The target is a protein kinase domain-containing protein from Euteleostomi.

Target sequence: MLPIRWMPPESIMYRKFTTESDVWSLGVVLWEIFTYGKQPWYQLSNNEVIECITQGRVLQRPRTCPKEVYDLMLGCWQREPHMRLHIKEIYSLLQNLAKASPVYLDILG

Starting nanobody binder, numbered sequentially along the chain: QLQLVESGGGLVQAGGSMRLSCAASRNIRFSLVGWHRQAPGKQRELVAKISDYEIAYADSVKGRFTISRDNTKNTVYLQMNSLKVEDTAVYYCAARLPGGREVYWGQGTQVTVSS

Here is the predicted structure of the unmutated complex.
């Protein structure tokens, strides 16, 4: 079974797997971290998730997730793959967030 | 808010050259800026993109097109050489500011390459 809950629209619709699709999946992993391990789209069946993702919906901000971290997730989930965050950009953003708040240090590890 | 204005398009003969400009209404330092194009009846596709982390080109334009950025003018350029009829399209500038939230698109500029 494909890990559809971690897959971007282009991977679901066209089976395109690229560095840009990995960035999307990294955003979903970050979402999991800030929900303390909830399954992405846990209220939806697999078929419902496929429809949601292909229609352009993204996961909602977790209650414990600061706005700046959710903005980073949104940057990973840009519908246009080539406009998504670069992996080095994600690393730099996360480093800056870890320096700015001890709360982020506990969550990020 | 970020506004992007493309310019420099027009009619050119095959084999010719043209430079597109994308002027931003505010500082685009540290932004990702990309040129996309859409030919009639086709999906919009990436042409070239530039950021602090990478410069990338579509395979169809490698060696012919060059993207560059002038941060003092808040402008990104696309130098297009050895133009082909299949390069005919509306070219759109797109930018994503640091932090990764919104993507802003320009209105587009027409490039027509005649044989």
């Amino acid at each position: 079974m494909l890990p559809i809950r971690w897959m971007p629209p282009e991977s679901i619709m066209y089976r395109k797997f690229t560095t840009e699709s990995d960035v999307w999946s990294l955003g979903v992993v970050l979402w999991e971290i800030f929900t303390y391990g909830k399954q992405p789209w846990y209220q939806l069946s697999n078929n419902e998730v496929i429809e949601c993702i292909t229609q352009g919906r993204v996961l909602q901000r977790p209650r414990t997730c600061p706005k700046e971290v959710y903005d980073l997730m949104l940057g990973c989930w840009q519908r246009e793959p080539h406009m998504r965050l670069h992996i080095k950009e994600i690393y730099s953003l996360l480093q800056n967030l870890a320096k700015a708040s001890p709360v982020y240090l506990d969550i990020l590890g | 808010q970020l506004q992007l204005v493309e310019s420099g398009g027009g009619l050119v003969q095959a084999g010719g050259s043209m430079r597109l400009s994308c002027a931003a209404s505010r500082n685009i330092r540290f932004s990702l800026v990309g040129w996309h194009r859409q030919a009639p009846g086709k999906q919009r596709e990436l042409v070239a993109k530039i950021s602090d982390y990478e410069i990338a080109y579509a395979d169809s334009v490698k060696g012919r097109f060059t993207i560059s950025r002038d941060n003092t003018k808040n402008t990104v350029y696309l130098q297009m050489n050895s133009l082909k009829v299949e390069d005919t399209a509306v070219y759109y500038c797109a930018a994503r500011l640091p932090g990764g939230r919104e993507v802003y698109w320009g209105q587009g500029t027409q490039v027509t390459v005649s044989s």

Nothing here was measured in an experiment; the structures and the effects on binding are all computed predictions.

Q: The starting design is the first reference. What does L32K, in the binder's CDR1, do to it?

A: It is predicted to weaken binding greatly. L32 rests against target M83, and with lysine the model finds no reliable placement for the binder. A charge is probably costly beside that nonpolar methionine. Leucine stays.

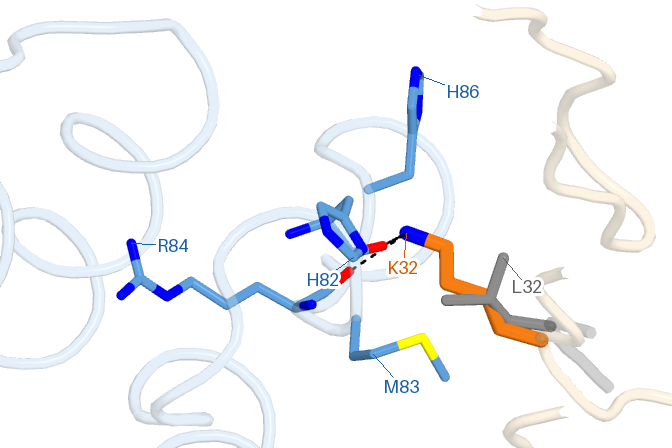
L32K near target H82, M83, R84 and H86, with the old side chain gray, the new one orange and target residues blue. Throughout, dashed lines are the polar contacts of just the one model drawn; only those that persist from model to model count as bonds in the text.

Q: How does R101P in CDR3 fare?

A: This swap is expected to enhance affinity. Arginine forms a salt bridge with target D71 but also lies near the positive target K67. Proline gives up the bridge, keeps the contact with D71 and the backbone hydrogen bond to target Q78, and reaches target L74. Binder K49 also gains a hydrogen bond to target H82. Less repulsion, nonpolar packing and a stiffer loop may outweigh the lost bridge. R101P enters the reference.

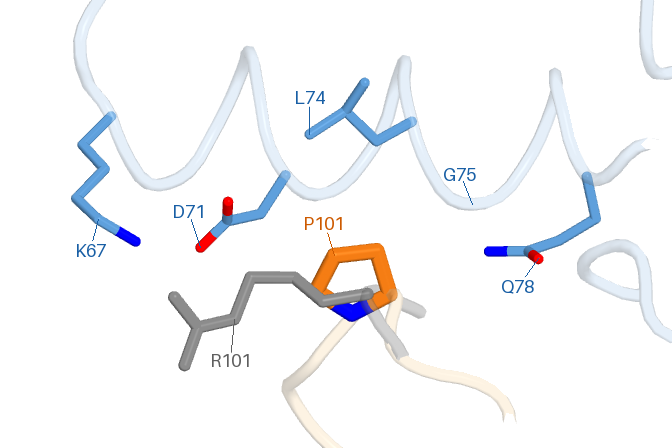
R101P with target K67, D71, L74 and Q78.

Q: What happens when L32Y in CDR1 is paired with R96T in CDR3?

A: The pair is much less likely to bind, by the model, and is dropped. R96 hydrogen-bonds to the backbone of target M83 and R84, lies against L85 and forms a salt bridge with E89. The short threonine only grazes M83. Although Y32 touches target H82 and M83, the binder shifts, and its K49, A94 and V103 each lose a contact. Either swap could be responsible.

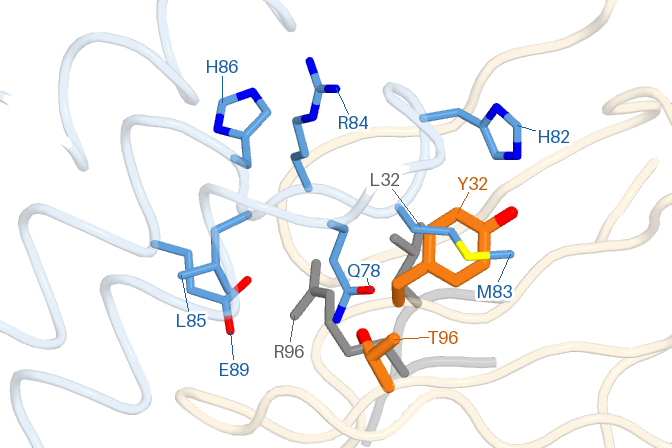
R96T and L32Y with target H82, M83, R84, L85 and E89.

Q: What is the effect of A56V in CDR2 together with L97H in CDR3?

A: Together they are predicted to strengthen binding, and both are carried forward. Position 56 has no lasting target contact with either side chain, while H97 brushes target E89, which leucine does not steadily reach. Binder G99 gains a backbone hydrogen bond to E89. Binder K49 loses its salt bridge to target E20 and trades its hydrogen bond with target H82 for one to that residue's backbone. The loops may settle differently, but these mixed changes offer no clear explanation.

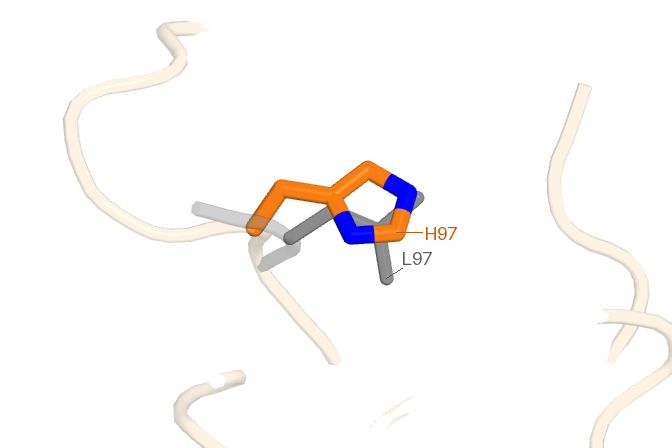
L97H, with no target residue near enough to draw.

Q: Where does A95G in CDR3 leave the design?

A: Predicted affinity is about the same. Alanine and glycine both only skim target M83, so the methyl group seems to add little. Binder K49 regains its salt bridge to target E20, while binder R96 loses its packing against M83. The reference keeps alanine.

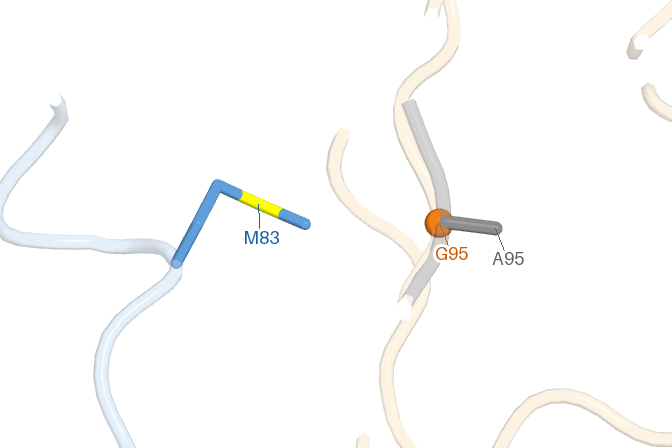
A95G beside target M83.

Q: How do F30H in CDR1 and H97P in CDR3 compare with the reference?

A: They are expected to help, and this variant becomes the reference. Position 30 has no stable contact before or after, and proline gives up histidine's faint touch on target E89, so contacts do not explain the gain. An effect on loop shape is possible, but neither swap can be credited alone.

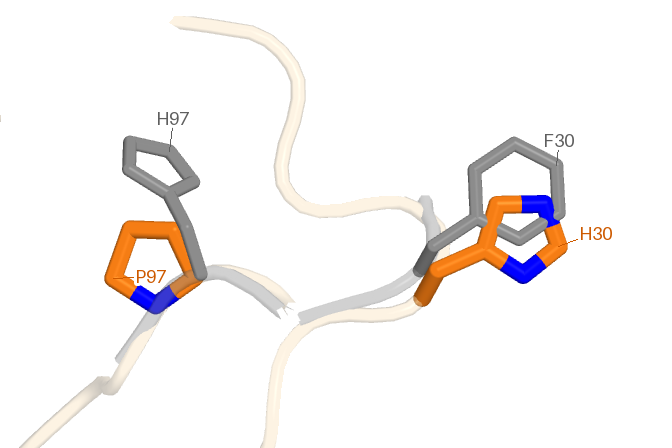
H97P and F30H, with no target residue within drawing range.

Q: Suppose CDR2 takes Y53D and CDR3 takes G100V. What follows?

A: A large drop in affinity is predicted, and neither swap is kept. Y53 lies across target H86, K88 and E89, and G100 lightly touches target D71 and L85; the variant cannot be placed with confidence. Aspartate removes a broad ring and may repel E89, while valine may strain a turn that suits glycine.

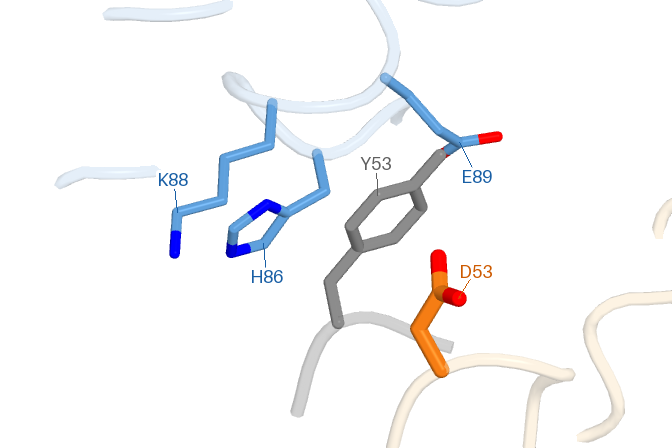
Y53D with target H86, K88 and E89.

Q: What about L32V in CDR1 with P98Q in CDR3?

A: The combination is expected to hurt, so the reference stands. Valine still meets target M83, and glutamine, like proline, hardly reaches target E89. Binder E54, however, leaves target H86 and sits near the like-charged target E20. That rearrangement may account for the loss, though which swap drives it is unclear.

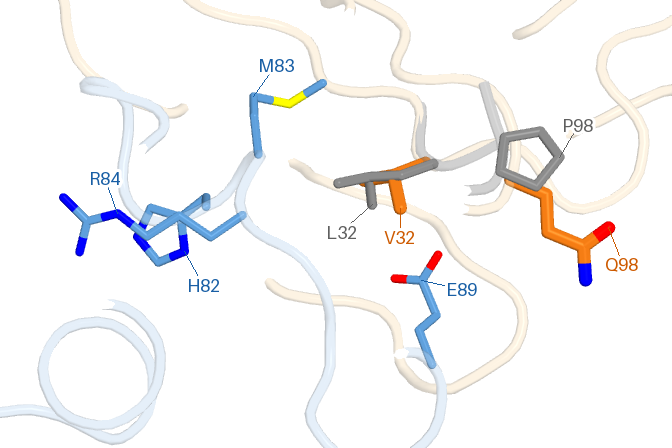
L32V and P98Q with target H82, M83, R84 and E89.

Q: What does E54T in CDR2 do on its own?

A: It is predicted to weaken binding. Glutamate leans on target H86, which the shorter threonine scarcely touches, and a new contact between binder H36 and target M83 does not compensate. Reach, and perhaps negative charge beside the histidine, appears useful here. E54 is retained.

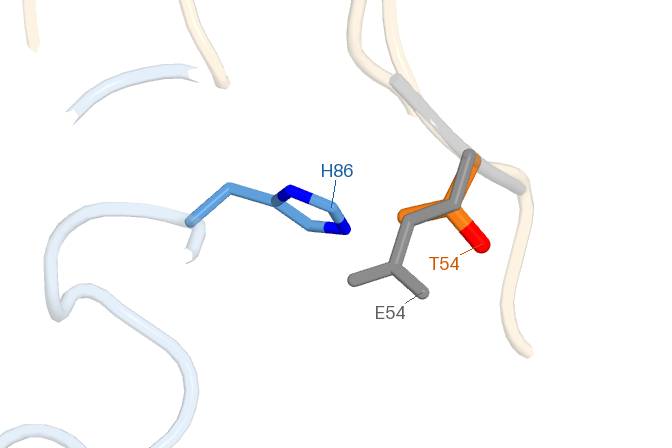
E54T beside target H86.

Q: How does the design respond to L32V in CDR1 plus E54N in CDR2?

A: By the model it becomes far less likely to bind, and both swaps are set aside. V32 maintains the contact with target M83, but N54 no longer holds on to target H86. This fits the idea that position 54 needs glutamate's reach or charge, although valine may share the blame.

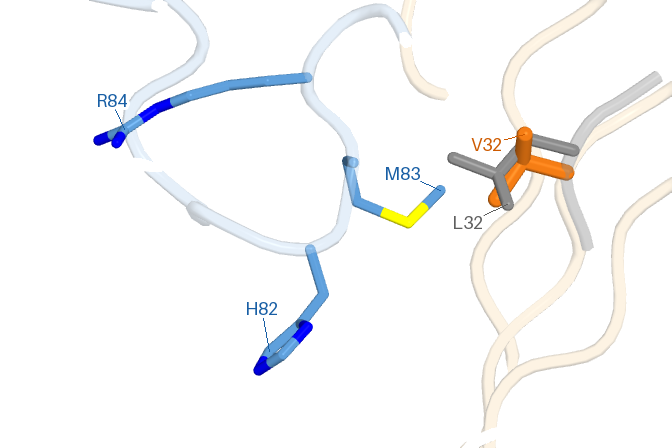
L32V with target H82, M83 and R84.

Q: A95D and P101N both fall in CDR3. What is their joint effect?

A: They are expected to reduce affinity and are not adopted. N101 hydrogen-bonds to target D71 where proline packs, and preserves the contacts with target L74 and Q78. D95, like alanine, just grazes target M83. Lost proline rigidity or an acid near methionine could explain the result. An added hydrogen bond is no guarantee of improvement.

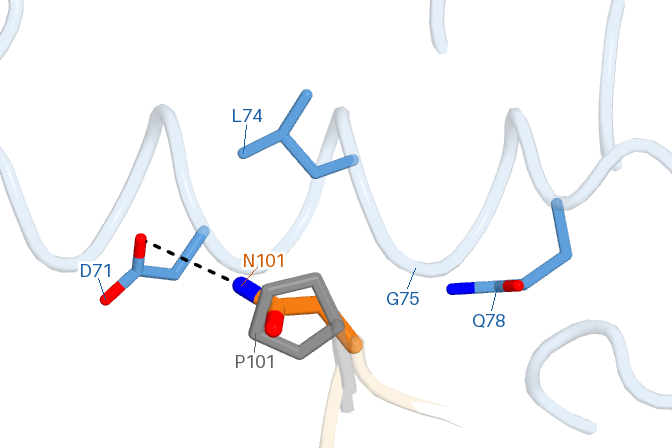
P101N with target D71, L74, G75 and Q78.

Q: What comes of the neighbouring CDR2 swaps Y53K and E54L?

A: Predicted binding weakens sharply, leaving the reference as it is. Y53 and E54 together cover target H86, K88 and E89, whereas neither replacement makes a lasting contact. Binder G99 also loses its hydrogen bond to E89, though framework Q43 now meets target Y14. Lysine lacks tyrosine's flat surface and may be repelled by K88, and leucine may suit this polar patch poorly.

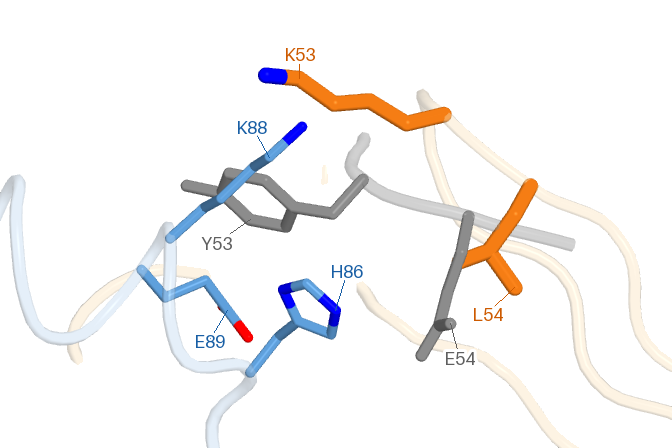
Y53K and E54L with target H86, K88 and E89.

Q: How does a trial of K49D in CDR2 and P101V in CDR3 turn out?

A: It is expected to hurt badly, and the variant is discarded. K49 forms a salt bridge with target E20, lies against target H82 and hydrogen-bonds to its backbone. Aspartate manages only a faint touch on H82. Binder A94 and V103 also lose contact with target M83 and Q78, respectively. Since V101 reproduces proline's contacts, the charge reversal near E20 is the likelier cause, though it is not tested alone.

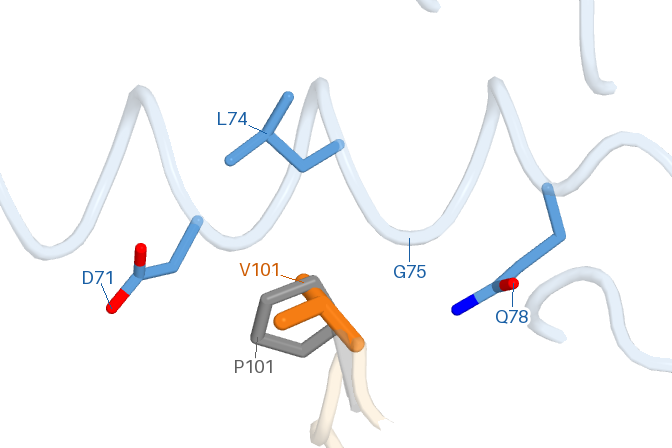
P101V with target D71, L74, G75 and Q78.

Q: What if P101R puts the starting residue back in CDR3?

A: The reversal is expected to reduce affinity, so proline remains. Arginine restores the salt bridge to target D71 and retains the contacts with target L74 and Q78, while binder H36 picks up target M83. Contacts alone therefore do not explain proline's advantage. Its restraint on the backbone is a plausible reason.

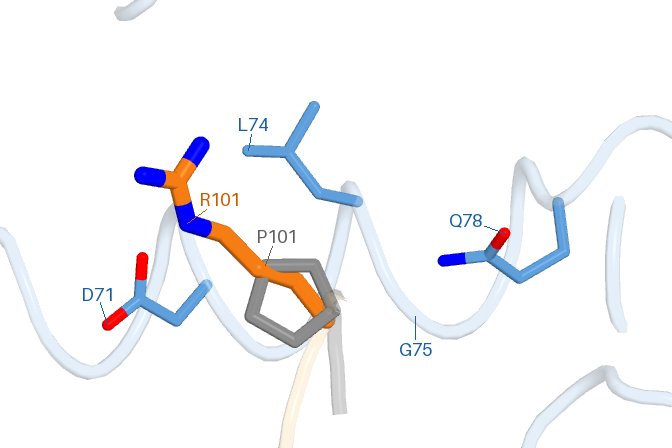
P101R with target D71, L74, G75 and Q78.

Q: What is predicted for R96I and P98N, both in CDR3?

A: Binding is predicted to be much weaker, and the swaps are left behind. No dependable bound arrangement emerges. P98 has only a marginal contact with target E89, whereas R96 bonds to both E89 and the backbone of target M83 and R84. Isoleucine's side chain can do neither, which makes R96I the main suspect.

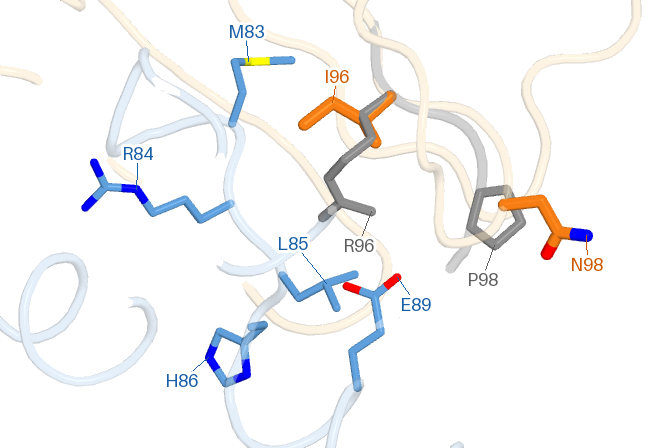
R96I and P98N, laid onto the reference's pose, with target M83, R84, L85 and E89.

Q: How does L32Y in CDR1 behave alongside E54T in CDR2?

A: The model makes this variant far less likely to bind, and the reference holds. Position 32 leaves target M83 for target H86, while position 54 loses its contact with H86. E54T alone costs less, so tyrosine appears to add to the damage, perhaps because its ring is too bulky for leucine's place.

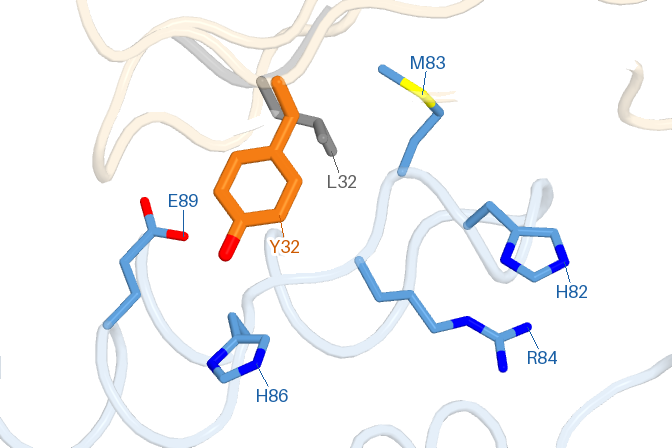
L32Y with target H82, M83, H86 and E89.

Q: What results from L32V in CDR1 combined with P101Y in CDR3?

A: Affinity is expected to fall, and neither swap goes forward. Both new residues keep the old target partners: M83 for position 32, and D71, L74 and Q78 for position 101. Elsewhere, framework H36 and Q43 gain contacts with target E80 and Y14. However, binder E54 and R96 stop packing against target H86 and M83, and binder G99 loses its bond to target E89. The swaps may disturb the fit beyond their own sites.

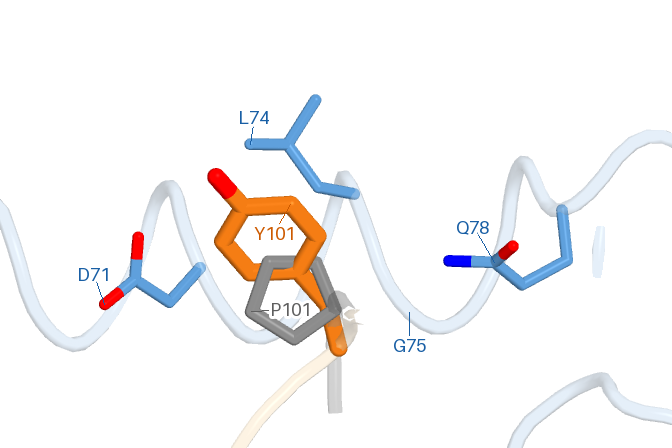
P101Y with target D71, L74, G75 and Q78.

Q: What do L32Y in CDR1 and G99Y in CDR3 do together?

A: They are predicted to weaken binding substantially and are not kept. Y99 retains the backbone hydrogen bond to target E89 and adds packing against E89 and target L93. Y32 leaves target M83 to lie against target H86 and E89, hydrogen-bonding to the latter, and binder E54 loses H86. The new contacts apparently do not repay the lost ones, and replacing glycine may carry its own cost.

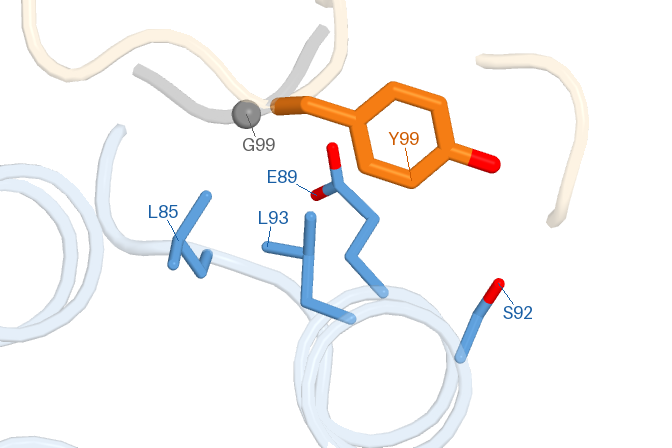
G99Y with target L85, E89, S92 and L93.

The best design overall carries F30H, A56V, L97P and R101P, and is predicted to bind far better than the start. Its sequence is: QLQLVESGGGLVQAGGSMRLSCAASRNIRHSLVGWHRQAPGKQRELVAKISDYEIVYADSVKGRFTISRDNTKNTVYLQMNSLKVEDTAVYYCAARPPGGPEVYWGQGTQVTVSS

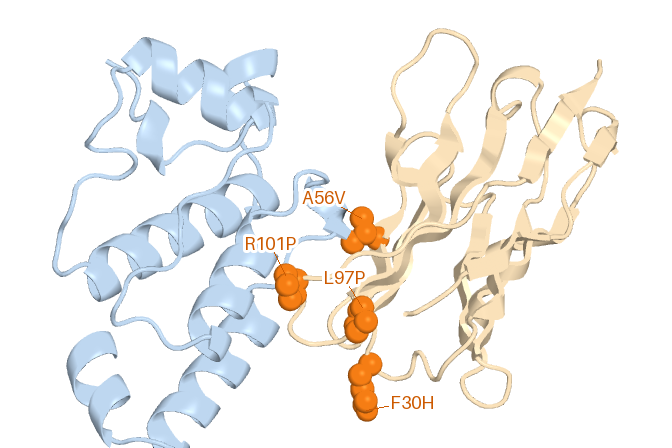
The whole final complex, with the target pale blue, the binder pale orange and side chains that differ from the start as orange spheres.

Against this target, the predictions favor a binder that surrounds target M83 with modestly sized nonpolar side chains, here L32, A94 and V103. They also favor long, positive side chains at binder positions 49 and 96, which pair with target E20 and E89 and hydrogen-bond to the target backbone from H82 to R84. An aromatic ring at binder position 53 and glutamate at 54 cover the patch around target H86. In CDR3, proline at 101 suits target D71 and L74 better than arginine does, and G99 offers a backbone bond to target E89. Binder H30, V56 and P97 belong to the favored design, though they arrive in paired swaps and make no steady contact.

The predictions disfavor lysine at binder position 32 and threonine at 54. With less certainty, since the evidence comes from paired swaps, they also argue against tyrosine or valine at 32, an acid at 49, a charged residue at 53 and a shorter, uncharged one at 96. Preserving the fit around target M83 and H86 appears to matter more than adding contacts at the edges.